# Mutating a nanobody against an ArsR family regulator

The target is a bacterial transcriptional regulator of the ArsR family, possibly a single domain of the full protein. The site is a mostly helical surface where exposed hydrophobic side chains lie among charged ones.

Target sequence: MSKEEKIMTLHPQGKAGVNILKRRYDFIKDFFLKIVQEHGTITFEKLGDMAVDQLTESFDGKVLWYIVTVKLDLEVRGIIERIPKTSPHQLRMKN

Starting nanobody (VHH) sequence: EVQLVESGGGLVQAGGSLRLSCVASGITKGLVFVAWYRQPPGNERDWVATIIGSDTTYADSVKGRFTVSRDNAKNTLYLQMNSLEPEDTATYYCWDARRDIWGQGTLVTVSS

The predicted pose of the binder on its target:
């Protein structure tokens, strides 16, 4: 069991990421990508609201902190992207 | 449209105090995950303090001197800075992590 396995997240503009449990990263990433794929496009704020509403009872960490942390990582890795010139900030899958 | 505007910066002598404000406009559900960062002249932007929910955390260099707080009735984030030192000189930025937006910054200069 790899419960102690960690992943170093990426942060935009070369700032340091954070070293978090991989099982928590994967759980949040799976939720994140499921929602983005189902919606096609979604504001980051709405995705965060859905995460808090749906995951707070089952996730063993601060949902909003992980959603923000994983969102930044997925953008740097090129898995999701911000749609240019949107306010509020909207996200979609990159390819 | 959501905007963040910092204020309260200025010139202060070492040992002095300042209170910075960050006012958010265009939001409907308050400030839940917000932070202060600072960028010293010629350097990269560094983390200072975070509020997420009811929890606060601080960079080691400011613990005991700085206090972050929030007034959701006014959609305002505060940074109370006491016992200021010349190394606290920087442009201070607020960040709303929920919306991934930054303010334009307010300059704090601490003279010796």
């Amino acid at each position: 069991m790899s419960k102690e396995e960690k992943i170093m997240t990426l942060h935009p503009q070369g700032k340091a990421g954070v070293n978090i449990l991989k099982r928590r990263y994967d759980f949040i990433k799976d939720f994140f990508l499921k929602i983005v794929q189902e919606h096609g496009t979604i504001t980051f704020e709405k995705l965060g609201d859905m995460a808090v509403d749906q995951l707070t009872e089952s996730f063993d960490g601060k949902v909003l902190w992980y959603i923000v942390t994983v969102k930044l990582d997925l953008e740097v890795r090129g898995i999701i992207e911000r749609i240019p010139k949107t306010s509020p900030h909207q996200l979609r899958m990159k390819n | 449209e959501v905007q963040l505007v910092e204020s309260g910066g200025g010139l202060v002598q070492a040992g002095g105090s300042l209170r910075l404000s960050c006012v958010a406009s265009g939001i409907t559900k308050g400030l839940v995950f917000v932070a202060w960062y600072r960028q010293p002249p010629g350097n990269e932007r560094d983390w200072v303090a975070t509020i997420i929910g009811s929890d606060t955390t601080y960079a080691d260099s400011v613990k005991g001197r700085f206090t972050v707080s929030r007034d959701n009735a006014k959609n305002t984030l505060y940074l109370q800075m006491n016992s200021l030192e010349p190394e606290d000189t920087a442009t201070y930025y607020c960040w709303d992590a929920r919306r991934d937006i930054w303010g334009q910054g307010t300059l704090v200069t601490v003279s010796s």

All structures and mutational effects described here are computed rather than measured. Residues are numbered sequentially along each chain, not by an antibody scheme. Every mutation is in the binder, and each mutant is made from and compared with the baseline, the best design so far.

## Arg98Tyr

Arg98, in the binder's CDR3, forms a salt bridge with target Asp49 and rests against target Leu64. In the prediction, Arg98Tyr seems to diminish affinity sharply. No reliable pose emerges, perhaps because a neutral ring cannot replace the charge pair.

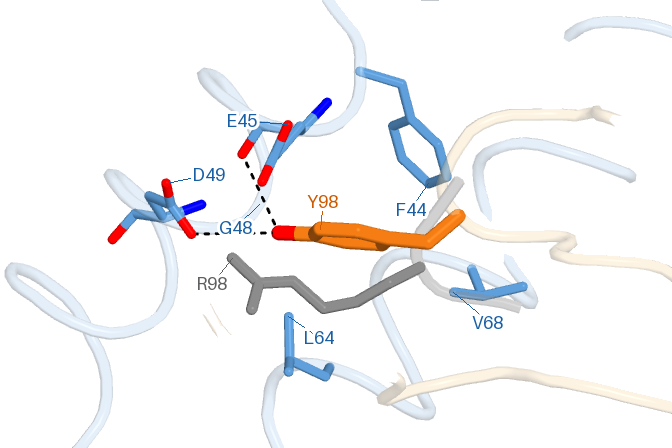
Arg98Tyr, with the old side chain in gray, the new one in orange and target residues, including Glu45, Asp49 and Leu64, in blue. Each close-up shows one of several predicted models, with close polar atoms joined by dashes; a bond that most other predictions lack is treated as absent in the text.

## Arg98Ala

Alanine trims the same arginine, the partner of target Asp49 and Leu64, to a methyl group. With Arg98Ala in place, the binder is expected to bind far worse. Its placement is uncertain, and alanine is probably too short to reach either partner.

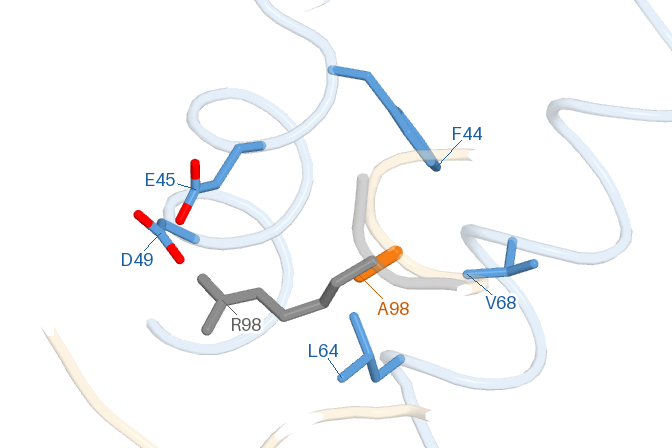
Arg98Ala laid onto the baseline pose, near target Glu45, Asp49 and Leu64.

## Asp55Glu/Arg98Tyr

This mutant lengthens CDR2 Asp55, which pairs with target Lys62, and again puts tyrosine in place of the arginine facing target Asp49. The predicted effect on binding is to weaken it greatly, leaving no dependable pose. Arg98Tyr does as much alone, so little can be said about Glu55.

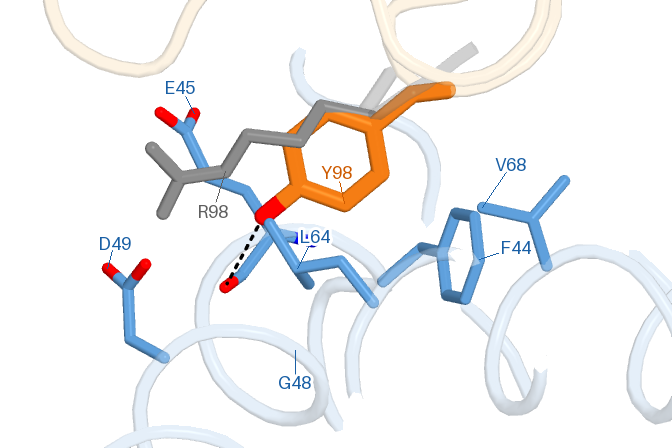
Arg98Tyr in the double mutant, with target Glu45, Asp49 and Leu64.

## Asp55Gly/Asp100Ser

Two binder acids are replaced. Asp55 pairs with target Lys62, while CDR3 Asp100 bridges to target Lys71 and Arg82, touches His89 and lies near the like charge of Glu75. The computed outcome for target engagement is a large loss. The complex is poorly defined, and the cost cannot be divided between the two mutations.

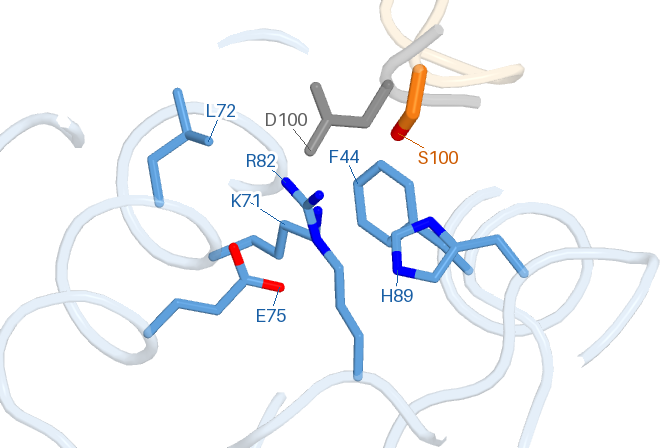
Asp100Ser among target Lys71, Glu75, Arg82 and His89.

## Arg98Leu

Leucine offers a branched hydrocarbon where Arg98 meets target Asp49 and Leu64. Arg98Leu seems to diminish modelled affinity severely. No convincing pose is found, which suggests that hydrophobic bulk cannot stand in for the salt bridge.

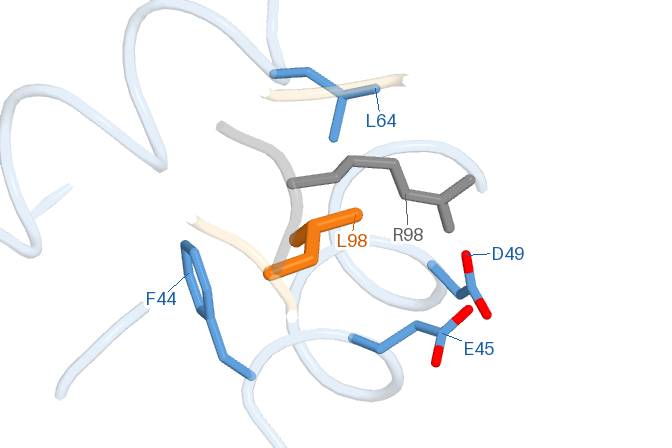
Arg98Leu beside target Phe44, Glu45, Asp49 and Leu64.

## Arg98Thr

Threonine puts a short polar side chain at the position facing target Asp49 and Leu64. With Arg98Thr in place, the binder is predicted to bind much worse and cannot be placed reliably. A hydroxyl presumably lacks the reach and charge of Arg98, which stays in the baseline.

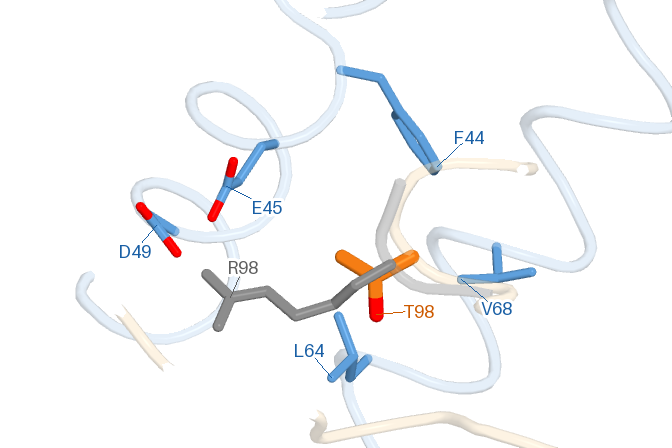
Arg98Thr superimposed on the baseline pose, with target Glu45, Asp49 and Leu64.

## Arg99Lys

CDR3 Arg99 lies against target Glu45 and forms a salt bridge with it. What Arg99Lys does to predicted binding is weaken it. Lysine keeps both interactions, so the contacts do not explain the loss.

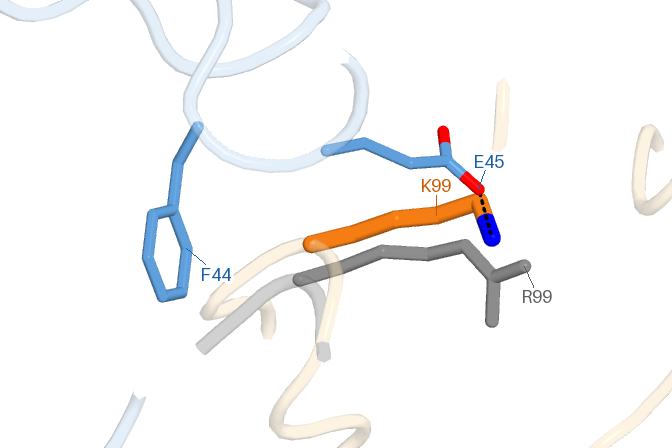
Arg99Lys next to target Phe44 and Glu45.

## Ile52Leu

CDR2 Ile52, which sits against target Leu64 and Trp65, becomes its isomer leucine. The modelled outcome for engagement is an improvement, and Ile52Leu enters the baseline. Leu52 keeps the contact with target Trp65 and exchanges Leu64 for Lys62. Moving the branch one carbon outward may fit this surface better, since lysine's hydrocarbon stem can also serve as a packing partner.

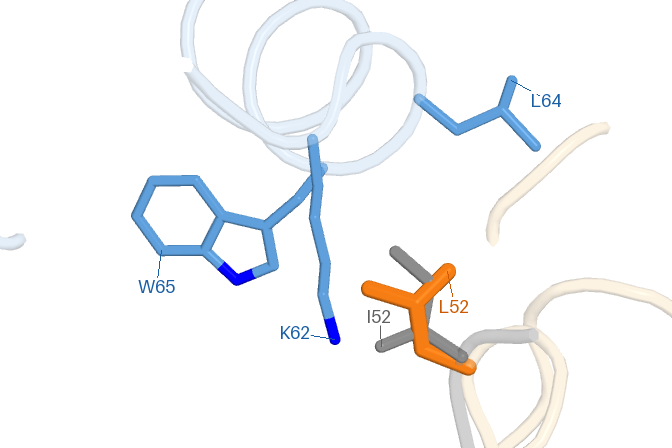
Ile52Leu with target Lys62, Leu64 and Trp65.

## Phe33Trp

CDR1 Phe33 covers the target's hydrophobic patch of Leu64, Trp65 and Val68. Phe33Trp seems to reduce predicted affinity greatly. There is no trustworthy pose, possibly because the double ring is too large for the space.

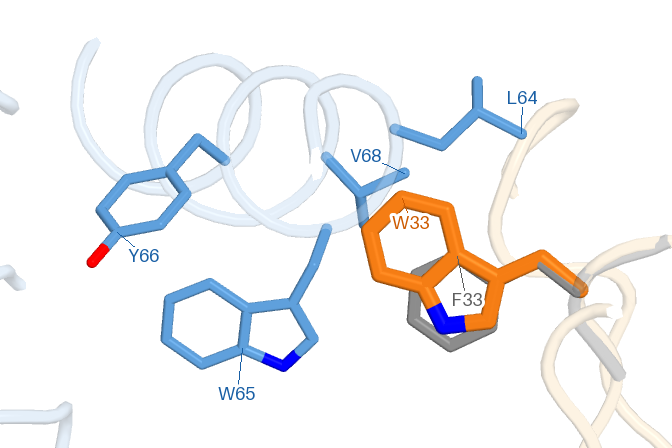
Phe33Trp laid onto the baseline pose, with target Leu64, Trp65, Tyr66 and Val68.

## Phe33Ser/Asp100Glu

Serine removes the ring that covers target Leu64, Trp65 and Val68. Glutamate lengthens Asp100, which in this baseline touches target Phe44, pairs with Lys71 and remains near Glu75. With both in place, the binder is expected to bind far worse, and its pose is unresolved. Lost aromatic packing is a plausible cause, but neither mutation is tested alone.

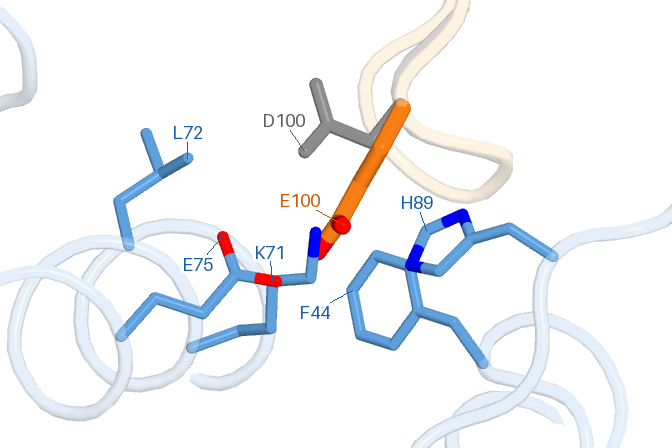
Asp100Glu overlaid on the baseline pose, near target Phe44, Lys71 and Glu75.

## Arg98Lys

Lysine substitutes an amine for the guanidinium that pairs Arg98 with target Asp49. The computed effect on binding is to leave it about as it is, so the baseline keeps arginine. Lys98 makes the same salt bridge and touches target Leu64, while binder Glu1 gains a contact with target Ser87. Set beside the neutral replacements, this points to a long, positively charged side chain as the requirement.

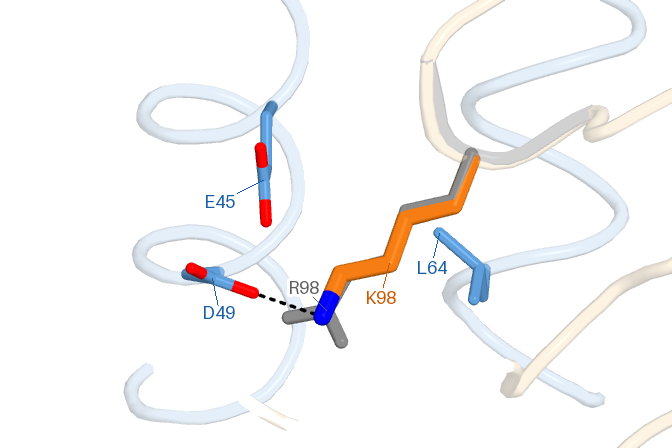
Arg98Lys with target Glu45, Asp49 and Leu64.

## Ala97Ile

CDR3 Ala97 rests its methyl group on target Val68. The predicted outcome of Ala97Ile for engagement is a large loss. No clear pose remains, and a bulky, β-branched residue may crowd the interface or distort the loop.

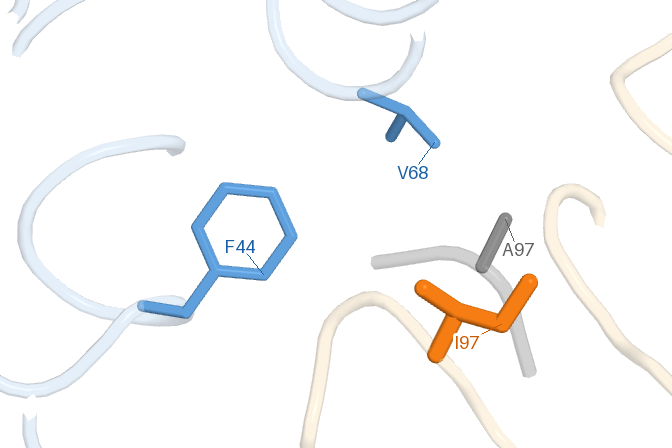
Ala97Ile near target Phe44 and Val68.

## Asp55Gln

Glutamine replaces the binder acid that pairs with target Lys62 with a longer, neutral amide. Asp55Gln seems to lower computed affinity steeply. The binding mode becomes uncertain, probably through loss of the charge pair, although the added length could contribute.

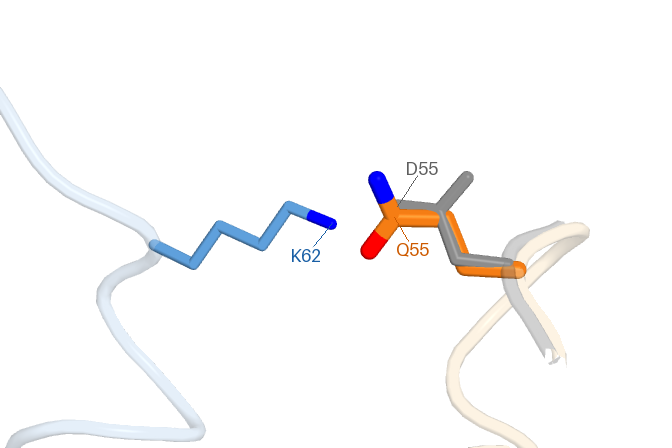
Asp55Gln placed on the baseline pose, beside target Lys62.

## Leu52Val/Asp55Thr

Both CDR2 residues become short and β-branched: Leu52, which contacts target Lys62 and Trp65, and Asp55, which pairs with that same lysine. With Leu52Val/Asp55Thr in place, the binder is predicted to bind much worse. It has no reliable pose, and reduced packing, lost charge or both could be responsible.

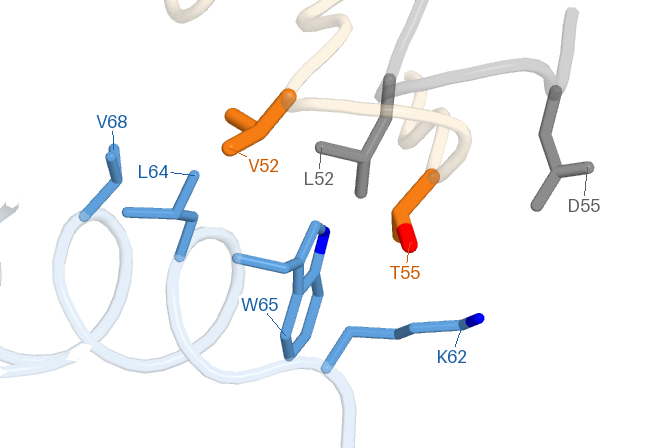
Leu52Val/Asp55Thr with target Lys62, Leu64, Trp65 and Val68.

## Thr28Tyr/Lys29Asn

In CDR1, Thr28 grazes target Glu45 and Lys29 forms a salt bridge with target Asp49. What Thr28Tyr/Lys29Asn does to modelled binding is weaken it greatly. Neither new residue holds a steady contact, and the binder shifts, drawing its Phe33 off target Leu64 and Trp65 and its Trp95 off target Val68. Either the missing charge or the added ring might cause the movement.

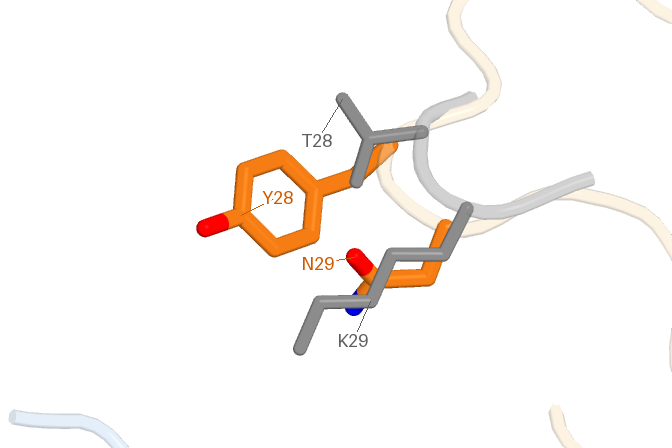
Thr28Tyr/Lys29Asn, with the old binder laid onto the new pose and no target residue near enough to draw.

## Asp100Trp

A large aromatic residue replaces Asp100, which touches target Phe44 and pairs with Lys71 close to Glu75. The computed outcome for engagement is an improvement, and Asp100Trp joins Ile52Leu in the baseline.

Trp100 spreads across target Phe44, Val68, Lys71, Leu72 and His89, while binder Trp95 and Ala97 lose their packing against Val68. Covering this largely nonpolar surface, and removing an acid from beside target Glu75, likely outweighs the lost salt bridge.

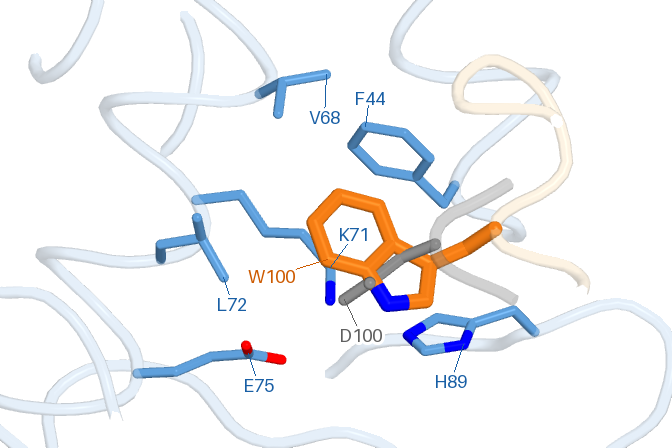
Asp100Trp among target Phe44, Val68, Lys71, Leu72, Glu75 and His89.

## Lys29Gly/Ala97Ile

In this baseline, Lys29 only brushes target Asp49, and Ala97 makes slight contact with target Phe44 and Val68. Lys29Gly/Ala97Ile seems to diminish predicted affinity sharply, with no dependable pose. Ala97Ile alone is costly in an earlier baseline and may suffice here, so the effect of Gly29 is unknown.

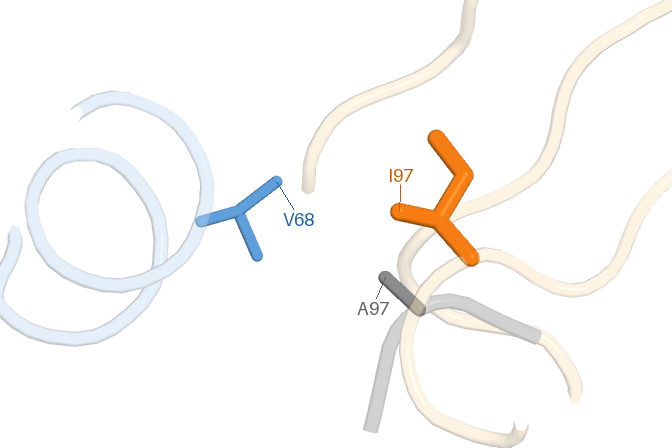
Ala97Ile in the double mutant, beside target Val68.

## Phe33Tyr/Arg99His

Phe33, lying on target Leu64, Trp65 and Val68, gains a hydroxyl, and Arg99, paired with target Glu45, becomes histidine. With both in place, the binder is expected to bind better, and the pair is carried forward.

Tyr33 covers the same patch, His99 lies against target Glu45 with a hydrogen bond replacing the salt bridge, and binder Trp95 regains target Val68. The interface may settle more snugly, but neither mutation can be credited separately.

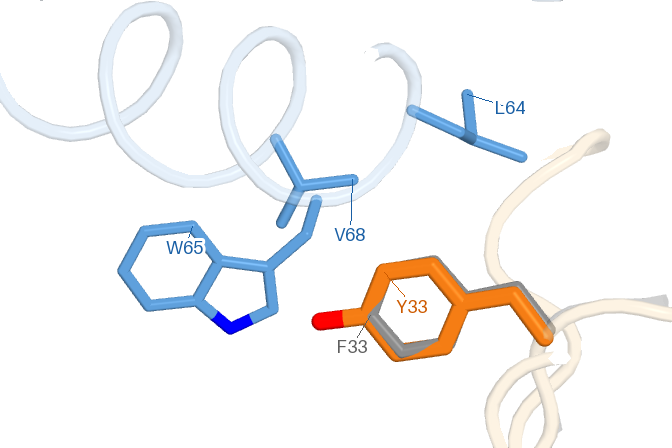
Phe33Tyr with target Leu64, Trp65 and Val68.

## Leu52Gly

Glycine deletes the CDR2 side chain that contacts target Lys62 and Trp65. The predicted effect of Leu52Gly on binding is to weaken it greatly, so leucine stays.

Gly52 hardly reaches target Trp65, and the binder moves. Its Lys29 meets target Leu64, and its Val32 meets both Leu64 and Trp65. Meanwhile its Tyr33 leaves target Leu64, and its framework residues Glu44 and Arg45 lose target Lys15. Leucine therefore appears to help set the orientation of the whole nanobody.

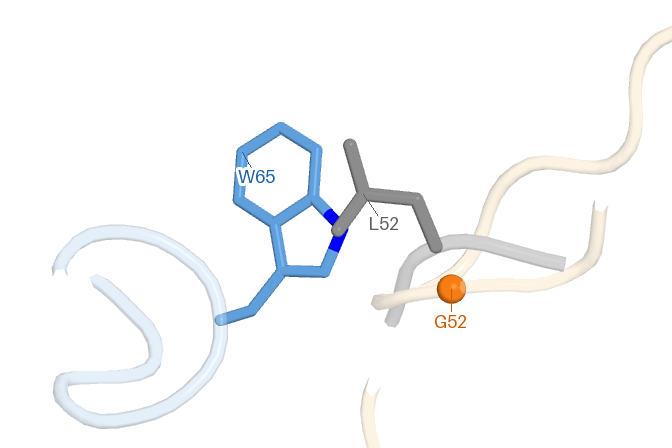
Leu52Gly near target Trp65, with the old binder laid onto the new pose.

## Phe33Tyr/Ile52Leu/Arg99His/Asp100Trp

The best design carries these four mutations. It is predicted to bind far better than the starting nanobody, with a confidently modelled interface.

Final sequence: EVQLVESGGGLVQAGGSLRLSCVASGITKGLVYVAWYRQPPGNERDWVATILGSDTTYADSVKGRFTVSRDNAKNTLYLQMNSLEPEDTATYYCWDARHWIWGQGTLVTVSS

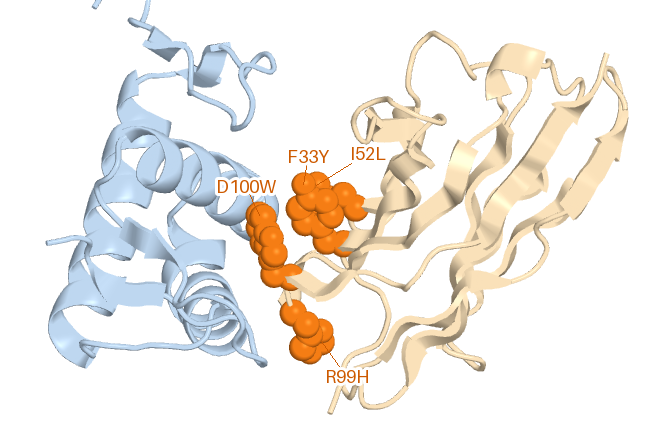
The final complex, with the target in pale blue, the binder in pale orange and the side chains that differ from the start as orange spheres.

## What the target wants from a binder

The predictions favor a hydrophobic core built from three binder positions. A single aromatic ring at 33 covers target Leu64, Trp65 and Val68. Leucine at 52 meets target Lys62 and Trp65, and tryptophan at 100 covers the surface around target Phe44, Leu72 and His89. Binder Trp95 adds packing against target Val68.

Around this core they favor complementary polar groups: arginine or lysine at 98 for target Asp49, and aspartate at 55 for target Lys62. Histidine at 99 suits target Glu45, at least alongside Tyr33. Binder Lys29 also pairs with target Asp49, and framework Glu44 and Arg45 contact target Lys15, though none of these three is tested alone.

The predictions argue against neutral residues at 98, glutamine at 55, lysine at 99, tryptophan at 33, glycine at 52 and isoleucine in place of the small Ala97. They also suggest judging each salt bridge by its surroundings: those from binder positions 55 and 98 appear worth keeping, whereas the one from position 100 is better traded for broad aromatic packing.